# An antibody Fv against a bacterial DUF2164 protein

The surface this antibody covers is a stretch of helix and the loop that runs out of it, on a bacterial DUF2164 domain-containing protein. It is largely acidic, with exposed backbone and a few hydrophobic side chains. The structures and binding effects described here come from prediction, and none has been measured.

Target sequence, possibly one domain of the protein: MKKRSVLDTITLEKAERETLIAEIQTYFSVERDEVLGTIAADMILDFFLDTLGKVTYNKALSDSKYWFQKRLEEISYDYDLLYKKGRS

Starting Fv: VH: EVQLVESGPGLVQPSQSLSITCTVSGFSLTDYSVHWVRQSPGKGLEWLGVIYSSGTTSYNAAFISRLSITKDNSKSQVFFKMNSLQPNDTAVYYCDRRVQGGEQTAYWGQGTLVTVSA VL: DVLMTQSPLSLPVSLGDQASISCRSSQTTDLILADSAIEWYLQKPGQSPKLLIYKLSKRAYGVPDRFSGSGSGTDFTLKISRVEAEDLGVYYCFQRLPDSKTFGGGTKLEIK

Predicted structure:
């Protein structure tokens, strides 16, 4: 069994969790005309962090990696211009 | 056809309790919440409270000490009770079903006038 | 307590004019979904309120496209592009957050 590490989980600061719990409660109020308790909203938040959160986190890393790779290619190309050109 | 109909006493003496019944049809109280709103000349529309499909209630803080909302799912009735009425509680009282989910409309009763004699 | 302040209180118009009604919440929130908690109602004389706009900008069933809702944060607006006689009455905004369910004070749309 693979051991979970800090890098394997998405963790949130206390204030961030409280805001997202309130967002989830607001969703249920607006969309379902329902009251959702804090414990239930917190459980739903954890579910989304384990599912959607990981998908979006990995998507963001992939997009960032692609951007960074393009910048590295540009730097490498510019670096090649530093070579002294021969005579003749 | 979705309908909500309020039935109340019309006239209430000061310090007495108000009881209004909202009878609903065309939907189940196990699927929808019912809200209560009143309208007075001085204050326009005021939200009073809600009973959710689960039976849980929530009340406007200004009314929580004297307001109770209950329901009977099998009779399709919601019961509004407010204690200690005063002349400034004179208003039209509505029950309503708010828009939810993928729906595109809300439903209101016709309202019932409650007058608290001076 | 959260207050919803509407302006103007009375809006005299000529038929065919554009009308704009403002609603301001007394409380700021960081919640992304808070804007979607805004609804607009029209109450014509002798009638119950009717839903015009829900989820900030969505028109209720049967509401003409001359009605539009917008806003963010604490400031919300209902616009009527060409006022017709059937549009006259009192307009109310409403916020339906879990801990704050509050109507605005109303705006009476009336003929000049």
């Amino acid at each position: 069994m693979k051991k979970r590490s800090v890098l394997d989980t998405i963790t949130l600061e206390k204030a961030e969790r409280e805001t997202l719990i309130a967002e989830i409660q607001t969703y249920f109020s607006v969309e379902r005309d329902e009251v959702l308790g804090t414990i239930a909203a917190d459980m739903i938040l954890d579910f989304f962090l384990d599912t959607l959160g990981k998908v979006t986190y990995n998507k963001a890393l992939s997009d960032s990696k692609y951007w960074f790779q393009k910048r590295l290619e540009e730097i490498s190309y510019d670096y090649d211009l530093l070579y002294k050109k021969g005579r003749s | 056809e979705v309908q909500l109909v309020e039935s109340g006493p019309g006239l209430v003496q000061p310090s007495q309790s108000l009881s209004i019944t909202c009878t609903v049809s065309g939907f189940s109280l196990t699927d929808y919440s019912v809200h209560w709103v009143r309208q007075s000349p001085g204050k326009g529309l005021e939200w009073l409270g809600v009973i959710y499909s689960s039976g849980t209630t929530s009340y406007n803080a200004a009314f929580i000490s004297r307001l109770s909302i209950t329901k009977d799912n099998s009779k399709s009735q919601v019961f509004f009770k407010m204690n200690s009425l005063q002349p400034n509680d004179t208003a039209v009282y509505y029950c309503d079903r708010r828009v939810q989910g993928g729906e595109q409309t809300a439903y209101w009763g016709q309202g019932t006038l409650v007058t608290v004699s001076a | 307590d959260v207050l919803m302040t509407q302006s103007p209180l009375s809006l005299p118009v000529s038929l065919g004019d554009q009308a704009s009604i403002s609603c301001r919440s007394s409380q700021t929130t960081d919640l992304i979904l808070a804007d979607s908690a805004i609804e607009w109602y029209l109450q014509k004389p002798g009638q119950s309120p009717k839903l015009l706009i829900y989820k900030l900008s969505k028109r209720a069933y049967g509401v003409p496209d001359r009605f539009s809702g917008s806003g963010s944060g604490t400031d919300f607006t209902l616009k009527i592009s060409r006022v017709e006689a059937e549009d006259l009455g009192v307009y109310y905004c409403f916020q339906r957050l879990p801990d704050s369910k509050t109507f605005g004070g109303g705006t009476k749309l009336e003929i000049k």

Numbering is sequential along each chain. Antibody residues carry VH or VL, and unlabelled residues belong to the target.

At the start, VL lies along the helix from Thr19 to Glu31, while VH covers its end and the loop residues Asp33 to Val35. VH His35 hydrogen-bonds to Asp33, and VL Arg96 forms a salt bridge with it. Each trial is compared with the baseline, the best design so far.

## VL Ala37 to Gly

Swapping VL Ala37 to Gly reduces predicted binding. The alanine only grazes Val30, and the variant has no reliable pose to inspect. Glycine may loosen CDR-L1, which lies against the helix.

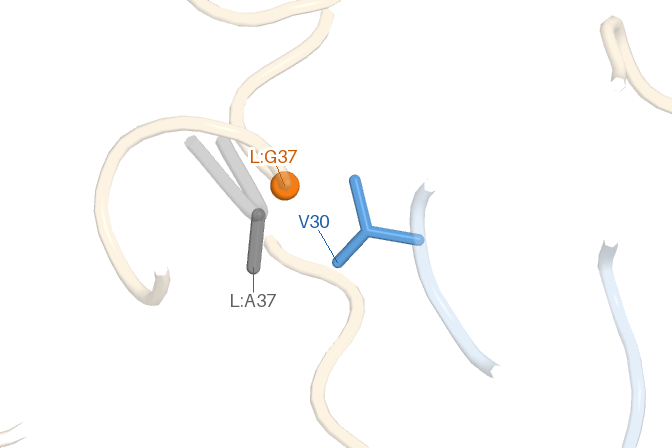
VL Ala37 to Gly near Val30, with the old side chain gray, the new one orange and the target blue. Dashes in these pictures mark polar contacts in a single prediction; only those that persist from model to model count as bonds in the text.

## VL Ser36 to Asp

With VL Ser36 to Asp, the Fv is expected to be a weaker binder. The serine sits at the edge of Val30, and the variant cannot be placed with confidence. An added carboxylate may be unwelcome near this acidic stretch.

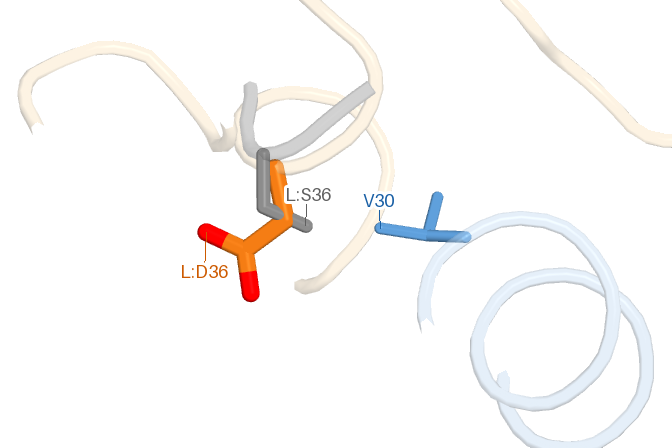
VL Ser36 to Asp beside Val30.

## VL Asp30 to Tyr, Leu31 to His, Ala34 to Thr and Pro98 to Thr

This trial combines VL Asp30 to Tyr, VL Leu31 to His, VL Ala34 to Thr and VL Pro98 to Thr, and the model finds it less likely to bind. The leucine rests on Thr19, Ala22 and Glu23, and the proline on Gln25, Thr26 and Ser29; the other two make only glancing contact. Disturbing both patches could cost the helix its support, but no dependable pose emerges and no single swap can be blamed.

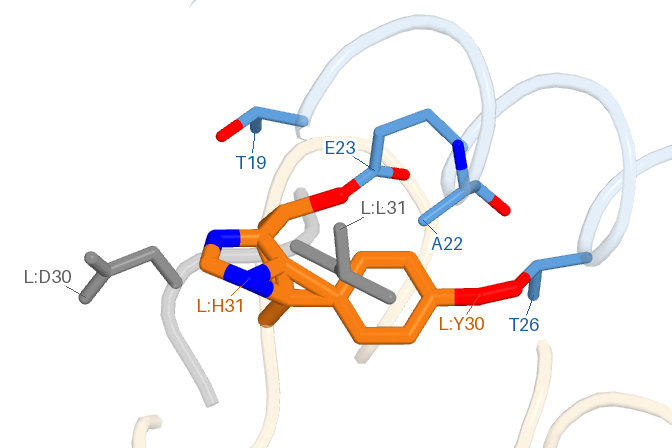
VL Leu31 to His and VL Asp30 to Tyr, with Thr19, Ala22, Glu23 and Thr26.

## VH Gly101 to Ile

Predicted binding is essentially unchanged by VH Gly101 to Ile. The backbone-to-backbone hydrogen bond with Glu31 survives, and the new side chain leans on that residue. The main chain seems to be what counts here, and the glycine stays.

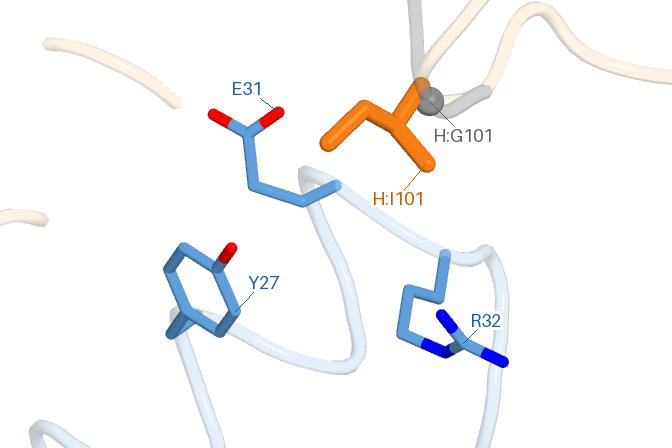
VH Gly101 to Ile, with Tyr27, Glu31 and Arg32.

## VH Ser33 to Lys

VH Ser33 to Lys makes the Fv much less likely to bind, by the model. The serine hydrogen-bonds to the backbone of Asp33, whereas the variant finds no convincing pose. Lysine looks attractive next to an aspartate, but is probably too long for the space.

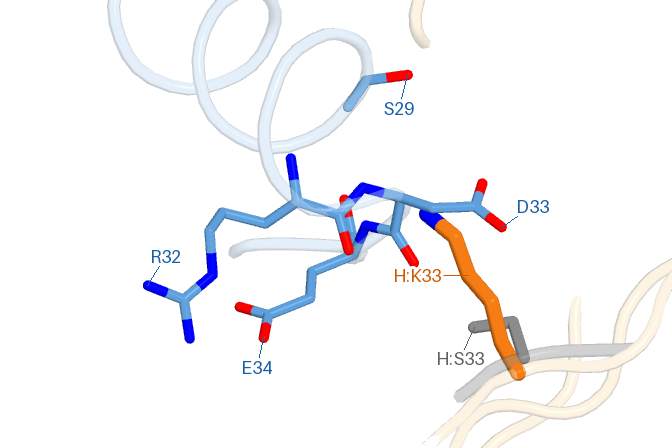
VH Ser33 to Lys, overlaid on the earlier pose, with Arg32, Asp33 and Glu34.

## VL Ser36 to Asn

VL Ser36 to Asn leaves predicted binding about where it was, so the baseline stands. Asparagine brushes Val30 as serine does, although the salt bridge from VL Arg96 to Asp33 drops out. Since asparagine and aspartate are similar in size, the earlier penalty here probably came from charge.

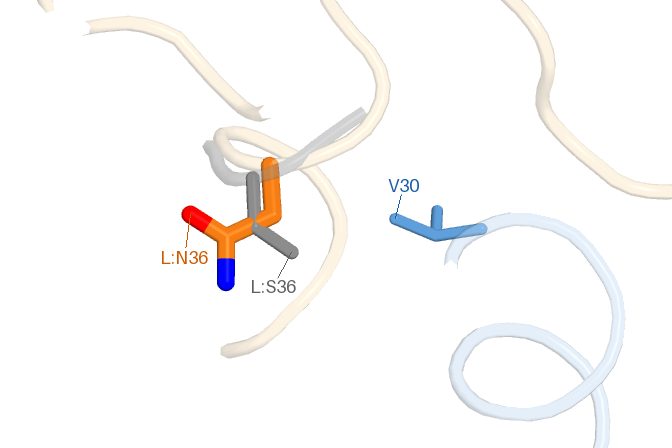
VL Ser36 to Asn next to Val30.

## VH Ser54 to Glu, Gln100 to Ser and Gln104 to Tyr, with VL Ala34 to Leu

Together, VH Ser54 to Glu, VH Gln100 to Ser, VH Gln104 to Tyr and VL Ala34 to Leu sharply reduce predicted binding. Of the original residues, only VH Gln100 has substantial contact, against Arg32 and Asp33. Shortening it may contribute, but with several swaps and no trustworthy pose, the cause stays open.

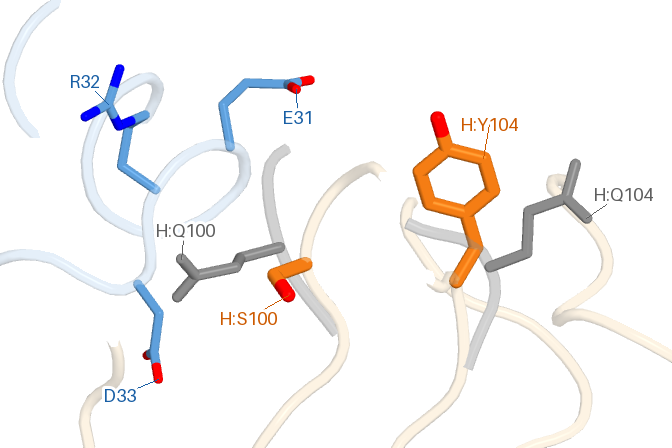
VH Gln100 to Ser and VH Gln104 to Tyr, overlaid on the earlier pose, with Glu31, Arg32 and Asp33.

## VH Gln100 to Arg

The VH Gln100 to Arg variant is expected to be a stronger binder and becomes the baseline. Like glutamine, arginine lies against Arg32 and Asp33. The contacts hardly explain the gain: its charge comes close to that of Arg32, and VL Arg96 loses a hydrogen bond to the Val30 backbone. Perhaps attraction to the surrounding Glu31, Asp33 and Glu34 outweighs those costs.

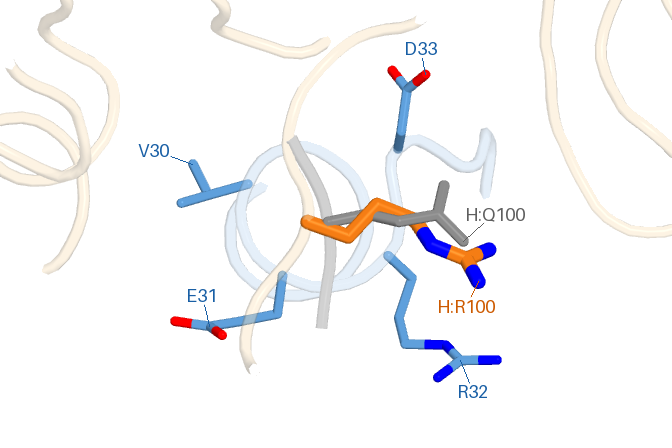
VH Gln100 to Arg, with Val30, Glu31, Arg32 and Asp33.

## VH Arg98 to Leu and Arg100 to Met

Predicted binding falls when VH Arg98 to Leu is paired with VH Arg100 to Met. Leucine scarcely reaches Asp33, which VH Arg98 contacts in the baseline. Methionine keeps the packing on Arg32 and Asp33 and removes the repulsion. The result suggests that positive charge is useful here, though it cannot say which arginine matters more.

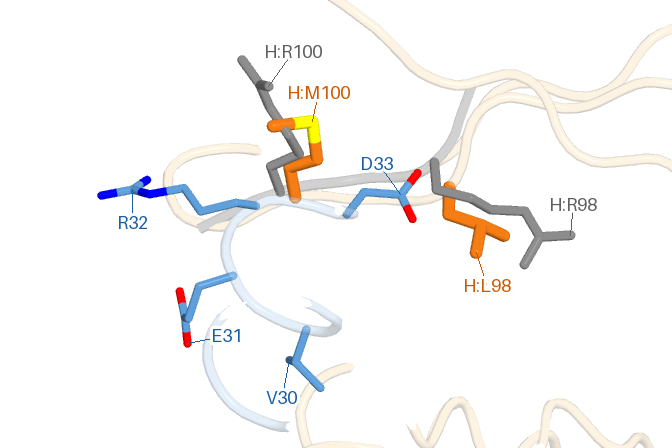
VH Arg100 to Met and VH Arg98 to Leu, with Val30 through Asp33.

## VH Ser33 to Lys and Gly101 to Ser

Combining VH Ser33 to Lys with VH Gly101 to Ser is expected to give a far weaker binder. The original residues hydrogen-bond to the backbones of Asp33 and Glu31, respectively, and the variant's placement is uncertain. Lysine is the likelier cause, given its earlier effect alone and the tolerance of VH position 101 for isoleucine.

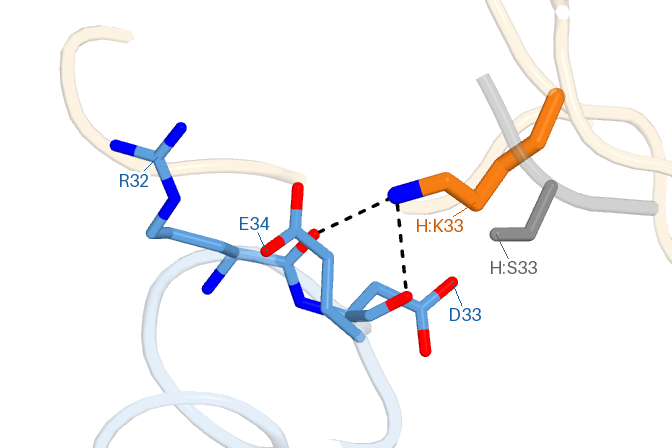
VH Ser33 to Lys, with Arg32, Asp33 and Glu34.

## VL Pro98 to Gln and Asp99 to Asn

VL Pro98 to Gln with VL Asp99 to Asn improves predicted binding, and both enter the baseline. Where proline simply rests on the helix, glutamine lies against Ala22 and Gln25, hydrogen-bonds to Gln25, and uses its backbone to bond to Thr26. The aspartate has no steady contact, but asparagine reaches Val35 and hydrogen-bonds to the Leu36 backbone.

Across the interface, VH Arg100 trades its repulsion with Arg32 for a bond to that residue's backbone, and VH Gly101 gains a main-chain bond with Val30. VL Lys55 loses its packing on Glu31. The new hydrogen bonds and the removed negative charge plausibly help, but the credit belongs to the pair.

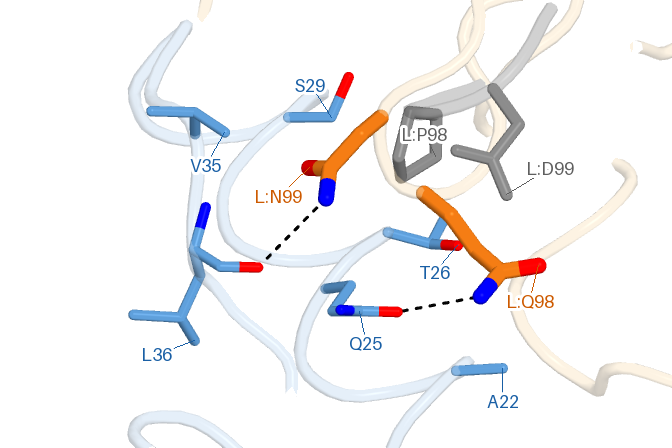
VL Pro98 to Gln and VL Asp99 to Asn, with Ala22, Gln25, Thr26, Ser29, Val35 and Leu36.

## VH Ser33 to Ala and Gly102 to Asn

VH Ser33 to Ala plus VH Gly102 to Asn makes little difference to predicted binding, and the baseline is kept. Alanine gives up the hydrogen bond to Asp33, VH Arg100 loses its bond to Arg32, and VH position 102 still has no steady contact. Small size may matter more than the hydroxyl at VH position 33.

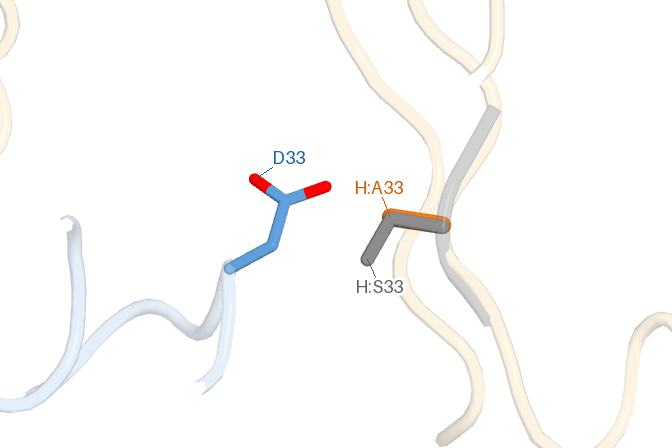
VH Ser33 to Ala beside Asp33.

## VH Arg100 to Glu and VL Ile32 to Asn

With VH Arg100 to Glu and VL Ile32 to Asn, the Fv is far less likely to bind, by the model. Glutamate loses the bond to the Arg32 backbone and puts negative charge beside Asp33, while the asparagine preserves the backbone bond to Glu23. VH Gly101 lets go of Val30, and VL Gln98 exchanges its Ala22 contact and Gln25 hydrogen bond for contacts with Val35 and Leu36. Charge reversal is the natural suspect, though it is not tested alone.

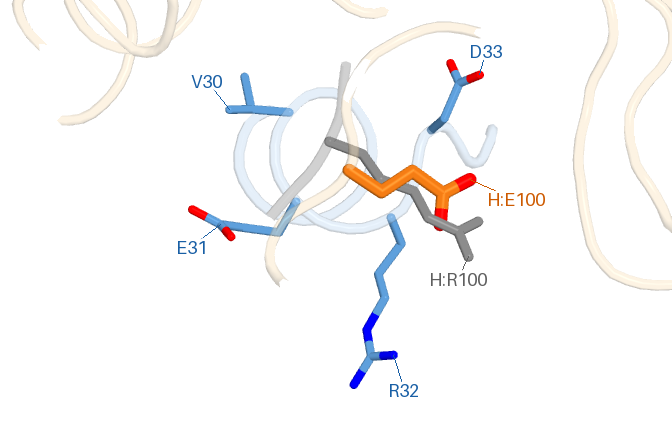
VH Arg100 to Glu, with Val30 through Asp33.

## VH Ser33 to Ala and Tyr52 to Asp, with VL Asp30 to Tyr and Leu97 to Ile

The combination of VH Ser33 to Ala, VH Tyr52 to Asp, VL Asp30 to Tyr and VL Leu97 to Ile is expected to be a stronger binder, and all are carried forward. VH Tyr52 lies across Asp33, Glu34 and Val35. Aspartate leaves Asp33, keeps the other two and hydrogen-bonds to the Val35 backbone, while VH Ser58 also comes onto Val35. That backbone partner may be why an acid fits here.

VH Ala33 again lacks the serine's hydrogen bond, and VH Arg100 loses its bond to Arg32. VL Ile97 skims Thr26 as leucine does. VL Tyr30 only brushes Thr19 and Glu23, but removes a negative charge near the latter. The individual contributions cannot be separated.

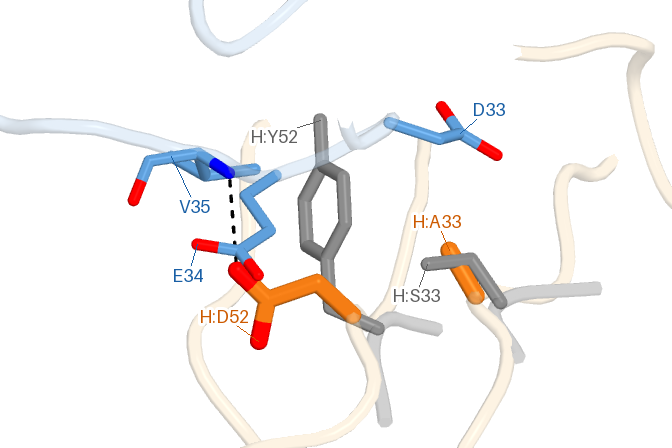
VH Tyr52 to Asp and VH Ser33 to Ala, with Asp33, Glu34 and Val35.

## VL Ile97 to Thr

Predicted binding is reduced by VL Ile97 to Thr. Threonine actually makes fuller contact with Thr26 than isoleucine does, so the contacts do not account for the loss. A hydrophobic residue may be supporting CDR-L3 itself.

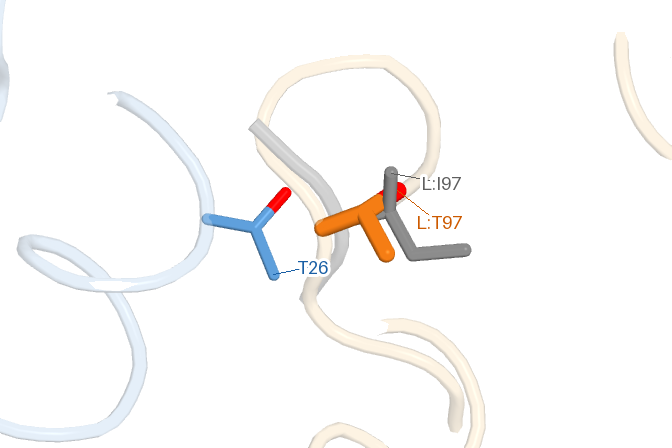
VL Ile97 to Thr against Thr26.

## VH Asp52 to Tyr and Arg100 to Gly

Making VH Asp52 to Tyr and VH Arg100 to Gly leaves the Fv less likely to bind, by the model. Tyrosine regains Asp33 but forfeits the Val35 hydrogen bond, and glycine cannot replace the arginine's packing on Arg32 and Asp33. The contacts of VH Ser58 with Val35 and VH Gly101 with Val30 also go, although VL Gln98 gains a backbone bond to Ser29. Either swap could be responsible, and neither is kept.

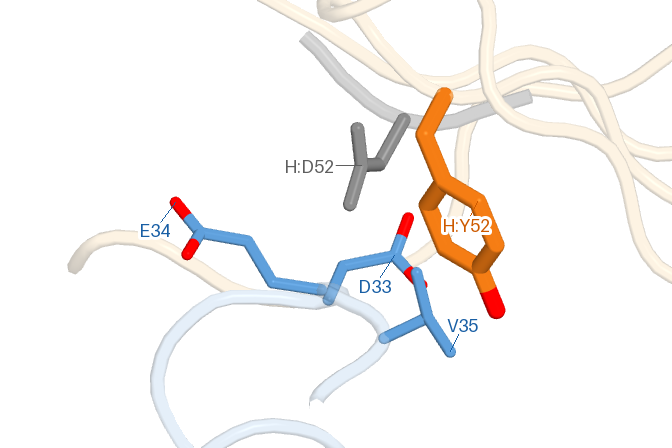
VH Asp52 to Tyr, with Asp33, Glu34 and Val35.

## The overall best design

The best design carries VH Ser33 to Ala, Tyr52 to Asp and Gln100 to Arg, together with VL Asp30 to Tyr, Leu97 to Ile, Pro98 to Gln and Asp99 to Asn. It is expected to be a much stronger binder than the start, with moderate confidence in the modelled interface.

Final Fv: VH: EVQLVESGPGLVQPSQSLSITCTVSGFSLTDYAVHWVRQSPGKGLEWLGVIDSSGTTSYNAAFISRLSITKDNSKSQVFFKMNSLQPNDTAVYYCDRRVRGGEQTAYWGQGTLVTVSA VL: DVLMTQSPLSLPVSLGDQASISCRSSQTTYLILADSAIEWYLQKPGQSPKLLIYKLSKRAYGVPDRFSGSGSGTDFTLKISRVEAEDLGVYYCFQRIQNSKTFGGGTKLEIK

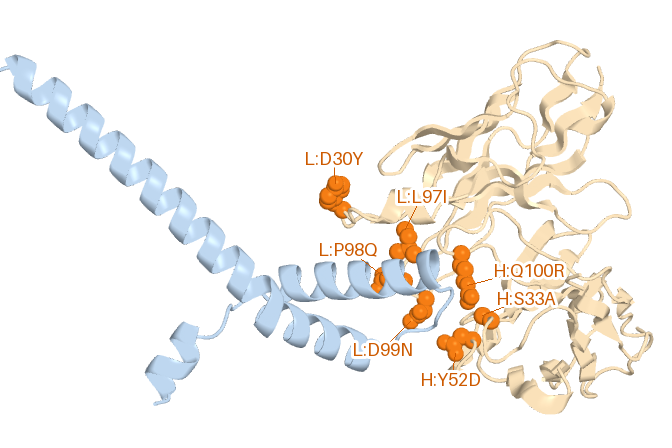
The final complex, with the target pale blue, the Fv pale orange and side chains that differ from the start as orange spheres.

## What this target wants from a binder

Around Glu31 and Asp33, the predictions favor positive charge and hydrogen-bond donors. VL Lys55 pairs with Glu31, VL Arg96 and VH His35 hold Asp33, and VH Arg100 lies over Arg32 and Asp33. That last arginine is the only swap shown to improve predicted binding on its own.

Along the helix, they favor the nonpolar packing of VL Leu31 and VL Leu33, backbone bonds to Glu23, and a hydrophobic residue at VL position 97. VH Gly101 contributes through its main chain. Polar side chains with definite partners complete the interface: VL Gln98 to Gln25, VL Asn99 to the Leu36 backbone, and VH Asp52 to the Val35 backbone, though these arrived in combinations.

The predictions argue for keeping VH position 33 small and against lysine there. They also disfavor aspartate at VL position 36, glycine at VL position 37 and, less certainly, removing or reversing the positive charges of CDR-H3.